Nanobody mutations against an Aquamicrobium thioredoxin-like protein

A tryptophan sits in a loop just ahead of two closely spaced cysteines in the target, a thioredoxin-like protein from Aquamicrobium. The site around it includes neighboring loops and a helix bearing two arginines. All effects on binding described here are estimated from computed structures, and none has been tested by experiment.

Target sequence: MQKVNRRTLLLGLPLIAGTGIFATPSRASTYLVESVPQYRAALADLARSKAKALVDVGAQWCAFCKVIDDKILPDRRVAGLMQNFGLIRIDVTATTDDNRALLRHLKVDGPPTVFIVDAASGHEHEGTRSVGSFPTESLIARLEPFAT

Starting nanobody: EVQLVESGGGLVQPGGSLRLSCAASGFLFQFSWMYWVRQAPGKGLEWVSEIRPGDGSTKYPQSVRGRFTISRDNAKNTLYLQMNSLRPEDTAVYYCAKPLYGAPLEPVDDEDFVRGQGTLVTVSS

Predicted complex (target, then binder):
């Protein structure tokens, strides 16, 4: 039995090289956010099609952030639940004035920090925040109540 | 609740050295930026060192660069300040500090942090 490579099924998807956008056009429900204005704009755009967003604060020097990116978010069950969510990624690998202000705005001490917000209001849902490492099952439990 | 307990202060001659310690609890220490700040008699708070989580990169103002070294031991939840070549103008109460959120943009004018009770360093001949 031959398996088709997942990459060969992308013939209908444009590849966009250059200024930070690849594979799909903007508004595919994933946002790279570097500032408070960008965060607010991402939520406003997401609110048109998504009720909730997962906010993921990470850095390349953060070991568990790599586990989130490489194992937890790609987990089939997590990815399935995430279809109902926008994803807002905040990368603090390099500290800038803009992302310091953003972390202060979000009340984030440092990476990894993950939580769920209402896209329309920006309100954080109580009990959804974690700081540091967590198992995949913890994220599934946090996503499931909002996946409808 | 966040708790920070400083120790290691005392009386020292100019040119001397001291090592301060800060025991931290009530938060995930290894994921936080940490600071030393000081308050000289009759003066406001002055930032004297920063260490970031993860790779432990450090920053210092010009007034202490080359003389002070901040370090952390994440396994022990402990922050350190090694102070060398001490001067009378280094006389102050020294505080271990955790920002409430992220790293502050301007430590002197940013009062959104938690600090302990402090430890007094007196540099006099």
């Amino acid at each position: 039995m031959q398996k088709v490579n997942r990459r060969t099924l992308l013939l209908g998807l444009p590849l966009i090289a250059g200024t930070g956008i690849f594979a799909t056009p903007s508004r595919a429900s994933t946002y790279l956010v570097e500032s408070v204005p960008q965060y607010r704009a991402a939520l406003a755009d997401l609110a048109r099609s998504k009720a909730k967003a997962l906010v993921d604060v990470g850095a390349q020097w953060c070991a568990f952030c790599k586990v989130i990116d490489d194992k937890i978010l790609p987990d089939r069950r997590v990815a399935g639940l995430m279809q109902n969510f926008g994803l807002i990624r905040i990368d603090v690998t390099a500290t800038t004035d803009d992302n310091r202000a953003l972390l202060r705005h979000l009340k984030v001490d440092g990476p990894p920090t993950v939580f769920i917000v209402d896209a329309a209001s920006g309100h954080e849902h109580e009990g959804t925040r974690s700081v540091g490492s967590f198992p995949t099952e913890s994220l599934i439990a946090r996503l499931e109540p909002f996946a409808t | 609740e966040v708790q920070l307990v400083e120790s290691g202060g005392g009386l020292v001659q100019p040119g001397g050295s001291l090592r301060l310690s800060c025991a931290a609890s009530g938060f995930l220490f290894q994921f936080s930026w940490m600071y030393w700040v000081r308050q000289a008699p009759g003066k406001g708070l002055e930032w004297v060192s920063e260490i970031r989580p993860g790779d432990g990169s450090t920053k210092y103002p010009q007034s202490v660069r080359g003389r002070f070294t901040i370090s952390r031991d994440n396994a022990k939840n402990t922050l350190y300040l090694q102070m060398n070549s001490l001067r009378p103008e280094d006389t102050a109460v020294y505080y271990c500090a955790k920002p409430l959120y992220g790293a502050p943009l301007e430590p002197v004018d940013d009062e959104d942090f938690v600090r302990g009770q402090g430890t007094l360093v007196t540099v006099s001949s």

Residues are numbered sequentially along each chain, not by an antibody scheme. Mutations are always in the binder, and each trial is compared with the baseline, the best design so far.

At the start, binder L28 and F31 in CDR1 lie against target V131, while R52 and P53 in CDR2 rest on the target tryptophan, W61. CDR3 runs along target R100, R104 and V108, and its K98 forms a salt bridge with target D109.

1. What does A103->P do in CDR3? It is predicted to strengthen binding greatly, and the variant becomes the baseline. The alanine lies against target R100, whereas the proline meets target T95. Binder D112 also stops packing against target R104. Proline restricts the backbone, so it may hold the loop in a shape that suits the site.

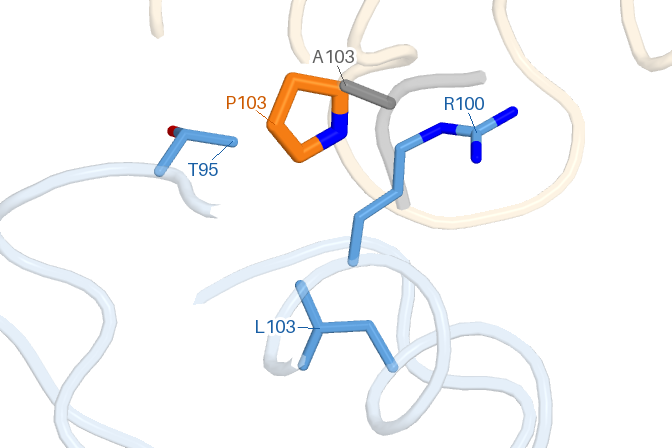
A103->P beside target T95, R100 and L103, with the old side chain in gray, the new one in orange and target residues in blue. Throughout, dashed lines are the polar contacts of just the one model drawn; the discussion ignores those that don't recur across predictions.

2. How does F31->H + Y101->E + D112->S fare? It ranks lower. Binder residue 31 leaves target P112, V131 and G132 for W61, C62 and a hydrogen bond to the P111 backbone. In CDR3, the glutamate keeps the tyrosine's contact with target K107 but loses R104 and V108, and the serine gives up a salt bridge to target R104. These losses may outweigh the new contacts.

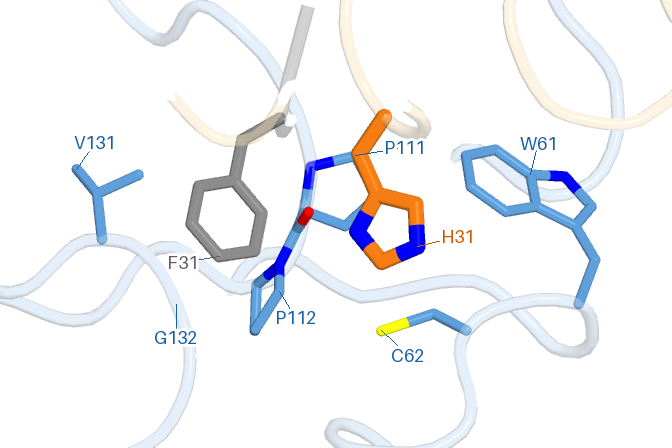
F31->H with target W61, C62, P111, P112, V131 and G132.

3. What follows from W33->K + G54->F + P103->E, one mutation in each CDR? Predicted affinity is far lower. In the baseline, binder W33 lies against target W61 and P111, G54 grazes W61, and P103 meets target T95. The variant cannot be placed reliably, so it is only an inference that charged side chains suit these packing positions poorly.

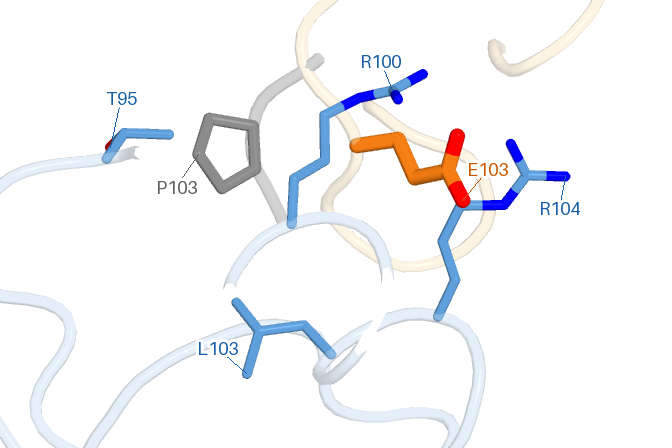
P103->E laid onto the baseline pose, near target T95, R100, L103 and R104.

4. What happens with G102->W alone? The modelled interface deteriorates sharply. This CDR3 glycine makes backbone hydrogen bonds with target V108 and D109. Tryptophan keeps the V108 bond and reaches target W61, V92, R100, L103, G110 and P111, but the binder shifts: its F31 moves from target V131 and G132 to W61 and C62, and its W33 loses W61. Accommodating the large ring apparently costs more than it returns here.

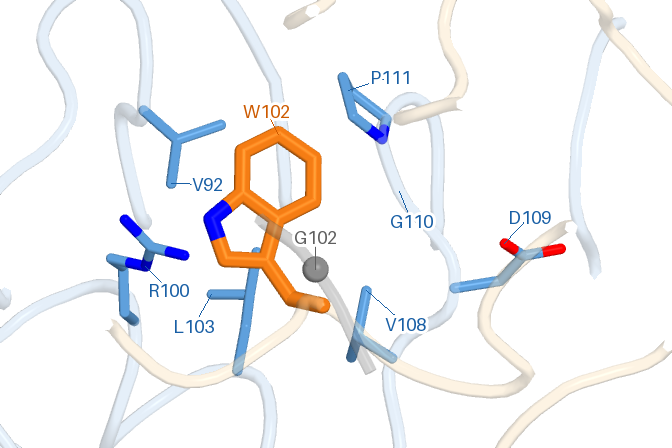
G102->W among target V92, R100, L103, V108, D109 and P111.

5. Where does F31->Y + S32->A + D112->S rank? It ranks higher, and all three mutations carry forward. The tyrosine keeps the phenylalanine's contacts with target P112, V131 and G132, and the alanine brushes target D109, where serine had no stable partner. Binder residue 112 loses its salt bridge to target R104, and binder K59 approaches the like-charged target R100. The contacts do not explain the gain.

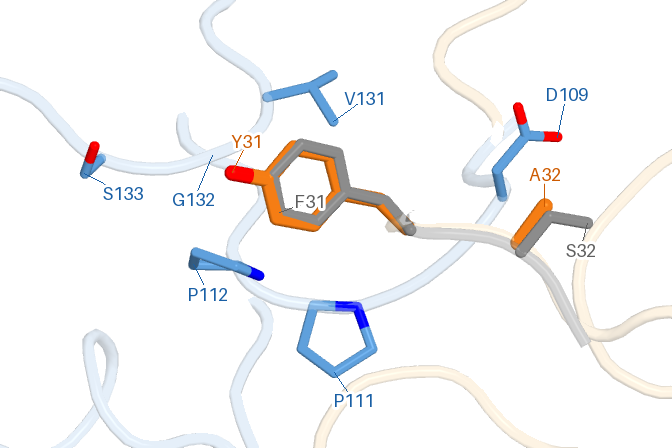
F31->Y + S32->A with target D109, P112, V131 and G132.

6. What is the effect of W33->K + G54->R + L105->H? The set is expected to hurt badly. It replaces the ring that meets target W61, T95 and P111, the glycine beside W61, and the CDR3 leucine against target D97. No dependable pose emerges, though added positive charge could be unwelcome at a site containing target R100 and R104.

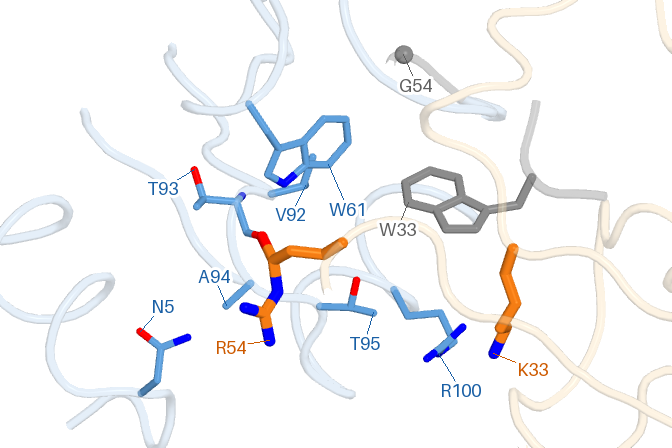
W33->K + G54->R near target W61, V92, T95 and R100.

7. How does Y31->Q + W33->F + L100->H compare with the baseline? It ranks far lower. The glutamine only skims target P112, V131 and G132, where the tyrosine packs closely. The phenylalanine retains target W61 and T95 but loses P111, and the histidine, like the leucine, has only marginal contact. Reduced aromatic packing in CDR1 is a plausible cause, although no mutation is isolated.

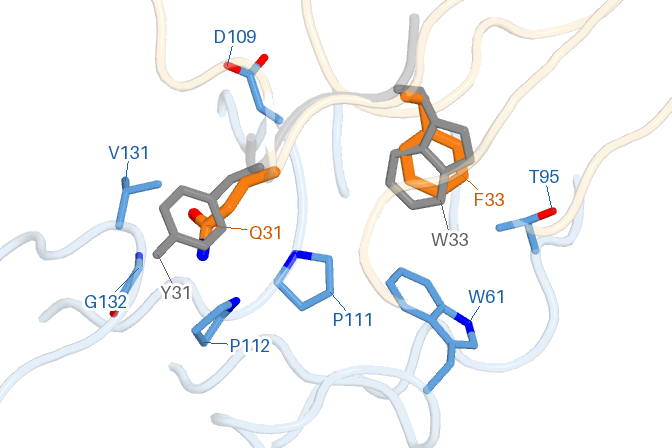
Y31->Q + W33->F with target W61, T95, P111, P112 and V131.

8. What comes of R52->S + P103->D + L105->F? Together they are predicted to weaken binding severely. The original side chains rest on target W61, on T95 and R100, and on D97, respectively. An aspartate near target R100 could in principle form a salt bridge, but the variant has no trustworthy pose from which to read contacts.

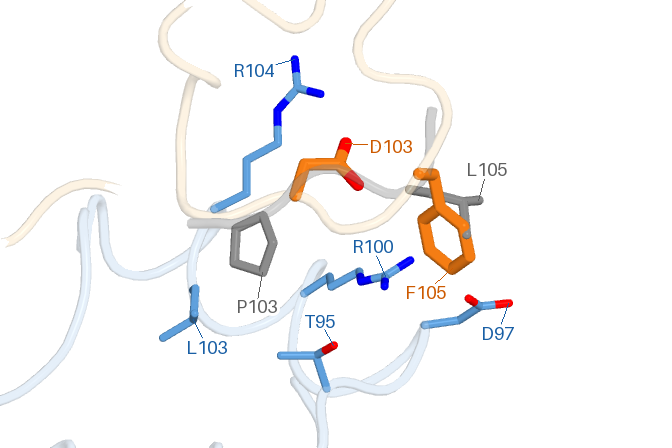
P103->D + L105->F laid onto the baseline pose, near target T95, D97 and R100.

9. How does the design respond to G54->A + G102->P + P104->L? Its predicted affinity is much lower. Binder G54 and P104 only graze the target, but G102 bonds to the backbone of target V108 and D109. Proline has no amide hydrogen to donate and allows fewer backbone shapes, so it may disrupt that pairing. The variant's placement is too uncertain to confirm this.

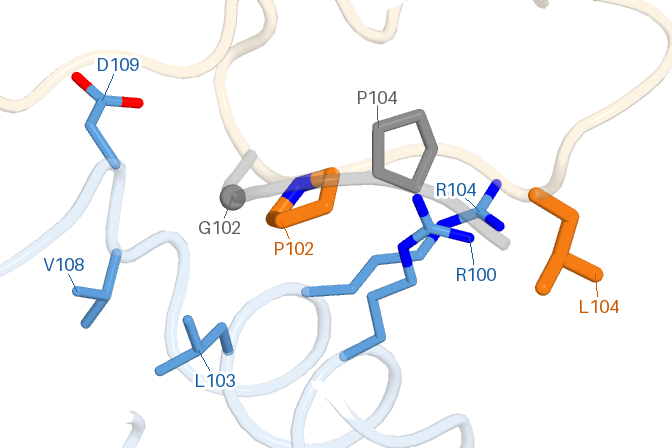
G102->P + P104->L beside target R100, R104, V108 and D109.

10. What about W33->L + P104->I + L105->W? This combination is expected to hurt greatly. In the baseline these positions meet target W61, T95 and P111, brush R100, and lie against D97, respectively. The variant finds no reliable pose even though every replacement is hydrophobic, suggesting that shape matters as well as nonpolar character.

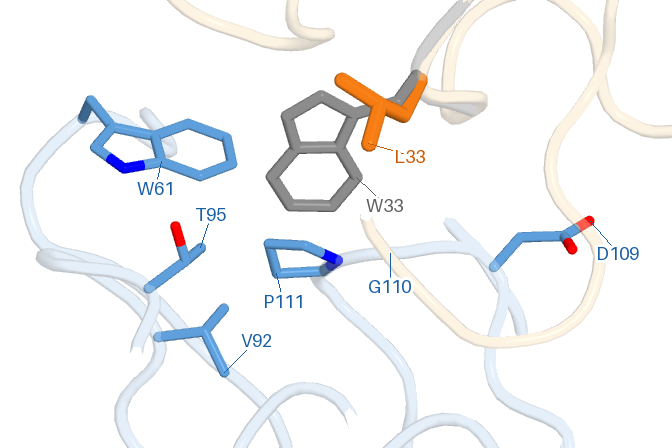
W33->L laid onto the baseline pose, near target W61, T95 and P111.

11. What does A32->L + L100->F + Y101->F change? The design ranks far lower. Binder L32 presses on target D109, which the alanine only brushes, and F100 stays peripheral. Binder F101 keeps target R104 and K107 but trades V108 packing for a backbone hydrogen bond to D109. Nonpolar bulk around that charged aspartate may be costly, but the contacts give no clear cause.

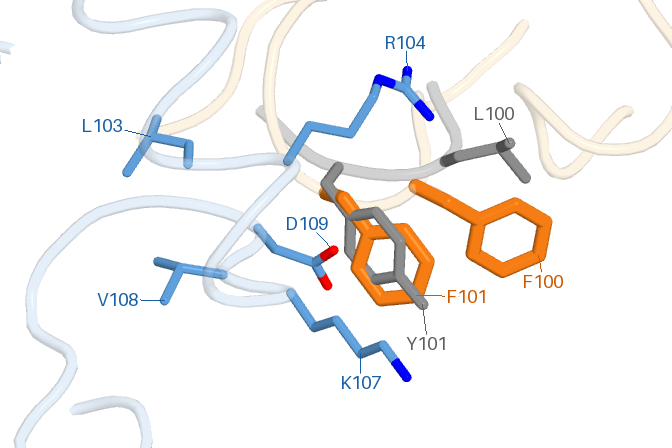
L100->F + Y101->F with target R104, K107, V108 and D109.

12. How does G102->W behave on the present baseline? Predicted affinity is again far lower. The tryptophan reaches target W61, V92, T95, L103 and D109 through P111, but the glycine's backbone bonds disappear. The pose shifts, with binder Y31 moving from target V131 and G132 to W61 and C62, and binder W33 losing W61. The two binder tryptophans may be competing for space.

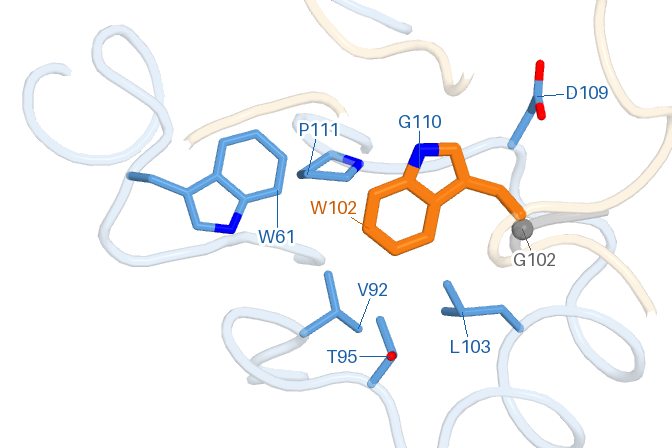
G102->W among target W61, V92, T95, L103 and P111.

13. What results from W33->F + G102->W + P103->A? The modelled interface improves, and this becomes the baseline. In a shifted pose, binder W102 replaces the glycine's backbone pairing with packing against target W61, V92, T95, R100, L103, G110 and P111, plus a backbone hydrogen bond to R100. Binder F33 sits on target T95 and R100, away from W61 and P111, and A103 meets target R104. Binder Y31 leaves target V131 and G132 for W61, C62 and P111. Since G102->W alone ranks far lower, one or both accompanying mutations make the difference, perhaps by freeing space or relaxing the loop.

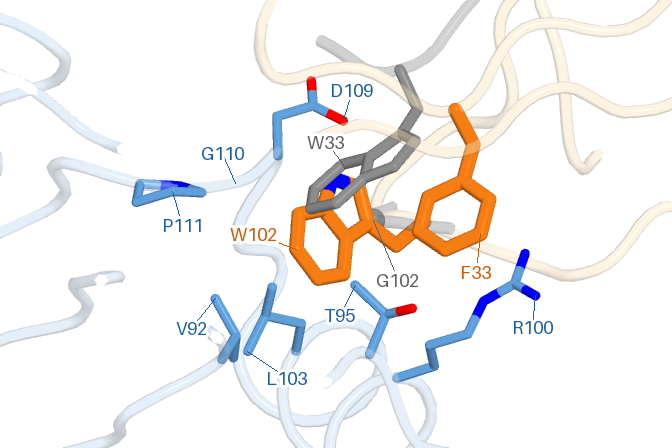
W33->F + G102->W with target V92, T95, R100, L103 and P111.

14. Where does A32->S + R52->Q + Y101->W lead? It is predicted to weaken binding substantially. Binder residue 32 has no stable contact either way. The glutamine keeps a hydrogen bond to target T95 but lacks the arginine's bond to its backbone. The tryptophan retains only target K107, whereas the tyrosine also engages R104, V108 and D109. Binder F33 and W102 each lose an interaction with target R100, suggesting that the disturbance spreads.

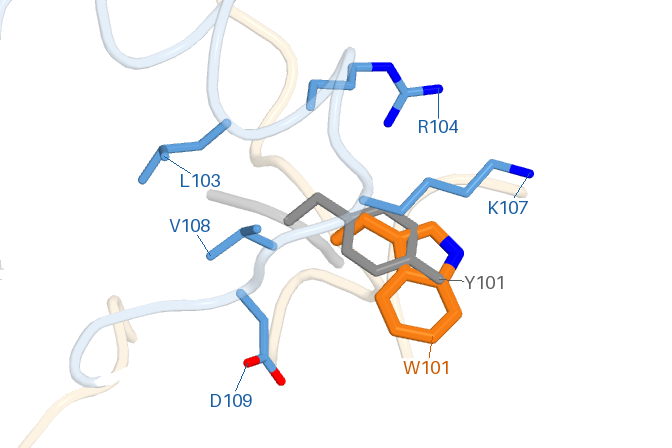
Y101->W beside target R104, K107, V108 and D109.

15. How does F33->W + P107->D + S112->D turn out? It ranks much lower. Both new CDR3 aspartates form salt bridges with target R104, where the proline has no lasting contact and the serine makes a hydrogen bond. Binder residue 33 still meets target T95 and R100. However, binder E50 loses its salt bridge to R100, and R52 its bond to the T95 backbone. The result fits the idea that tryptophans at 33 and 102 combine poorly, without isolating it.

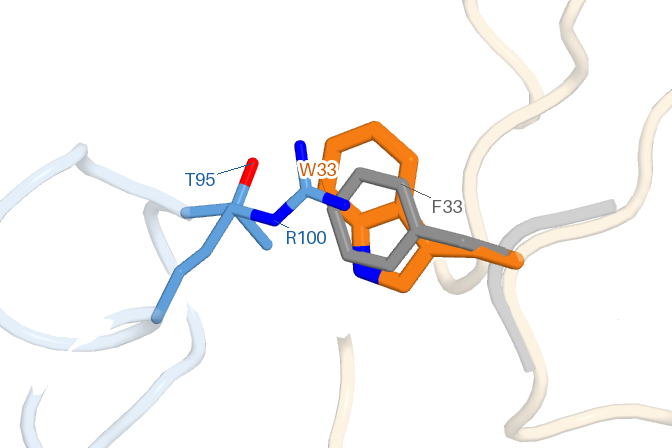
F33->W with target T95 and R100.

16. What is expected of Y31->A + L100->Y + S112->T? The modelled interface deteriorates markedly. Binder Y31 covers target W61, C62, P111 and P112 and bonds to the A63 backbone, while alanine reaches only P111. The threonine loses the serine's hydrogen bond to target R104, and binder residue 100 remains marginal. Binder Y101 also lets go of target D109, so several losses probably contribute.

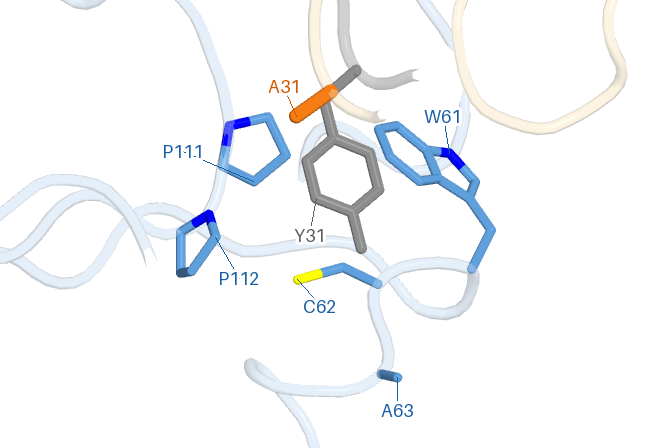
Y31->A with target W61, C62, A63, P111 and P112.

17. What does K98->N + L100->H + W102->S do? Predicted affinity is far lower. These mutations remove the lysine paired with target D109, a leucine that only skims it, and the tryptophan lodged among target W61, V92, L103 and P111. The variant has no credible pose, plausibly because a salt bridge and broad nonpolar packing vanish together.

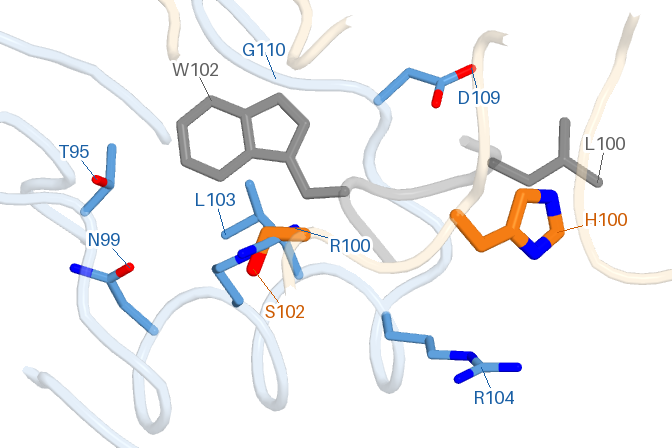
L100->H + W102->S laid onto the baseline pose, near target T95, R100, L103 and D109.

The best design overall comes from trial 13 and ranks far higher than the start. It carries F31->Y + S32->A + W33->F + G102->W + D112->S, with position 103 back at alanine, and its interface is predicted with confidence.

Final nanobody: EVQLVESGGGLVQPGGSLRLSCAASGFLFQYAFMYWVRQAPGKGLEWVSEIRPGDGSTKYPQSVRGRFTISRDNAKNTLYLQMNSLRPEDTAVYYCAKPLYWAPLEPVDDESFVRGQGTLVTVSS

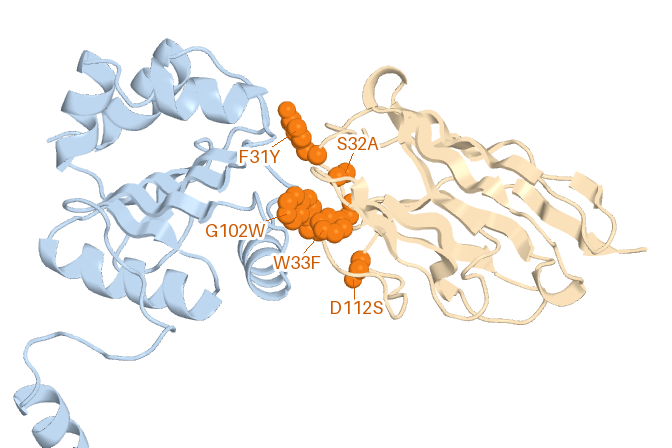
The final complex, with the target in pale blue, the binder in pale orange and side chains that differ from the start as orange spheres.

For this target, the predictions favor an aromatic core. Binder W102 fills the surface bounded by target W61, V92, L103 and P111, and is favored only in the company of the smaller F33 and A103. A tyrosine at binder 31 covers target W61, C62 and P112, and another at 101 lies along target R104 and K107 through D109. Polar partners surround the core: binder Y35 and E50 engage target R100, binder R52 bonds to target T95, binder K98 pairs with target D109, and the binder's own D109 and S112 hold target R104.

The predictions disfavor tryptophan at both 33 and 102, as well as designs with a nonaromatic residue at 31 or 33, a replacement for Y101, or an acid at 103. Most of that evidence comes from combined mutations, so it applies less surely to each one alone. Extra contacts and salt bridges do not by themselves raise predicted affinity, and the models favor a large new side chain only when its neighbors suit it.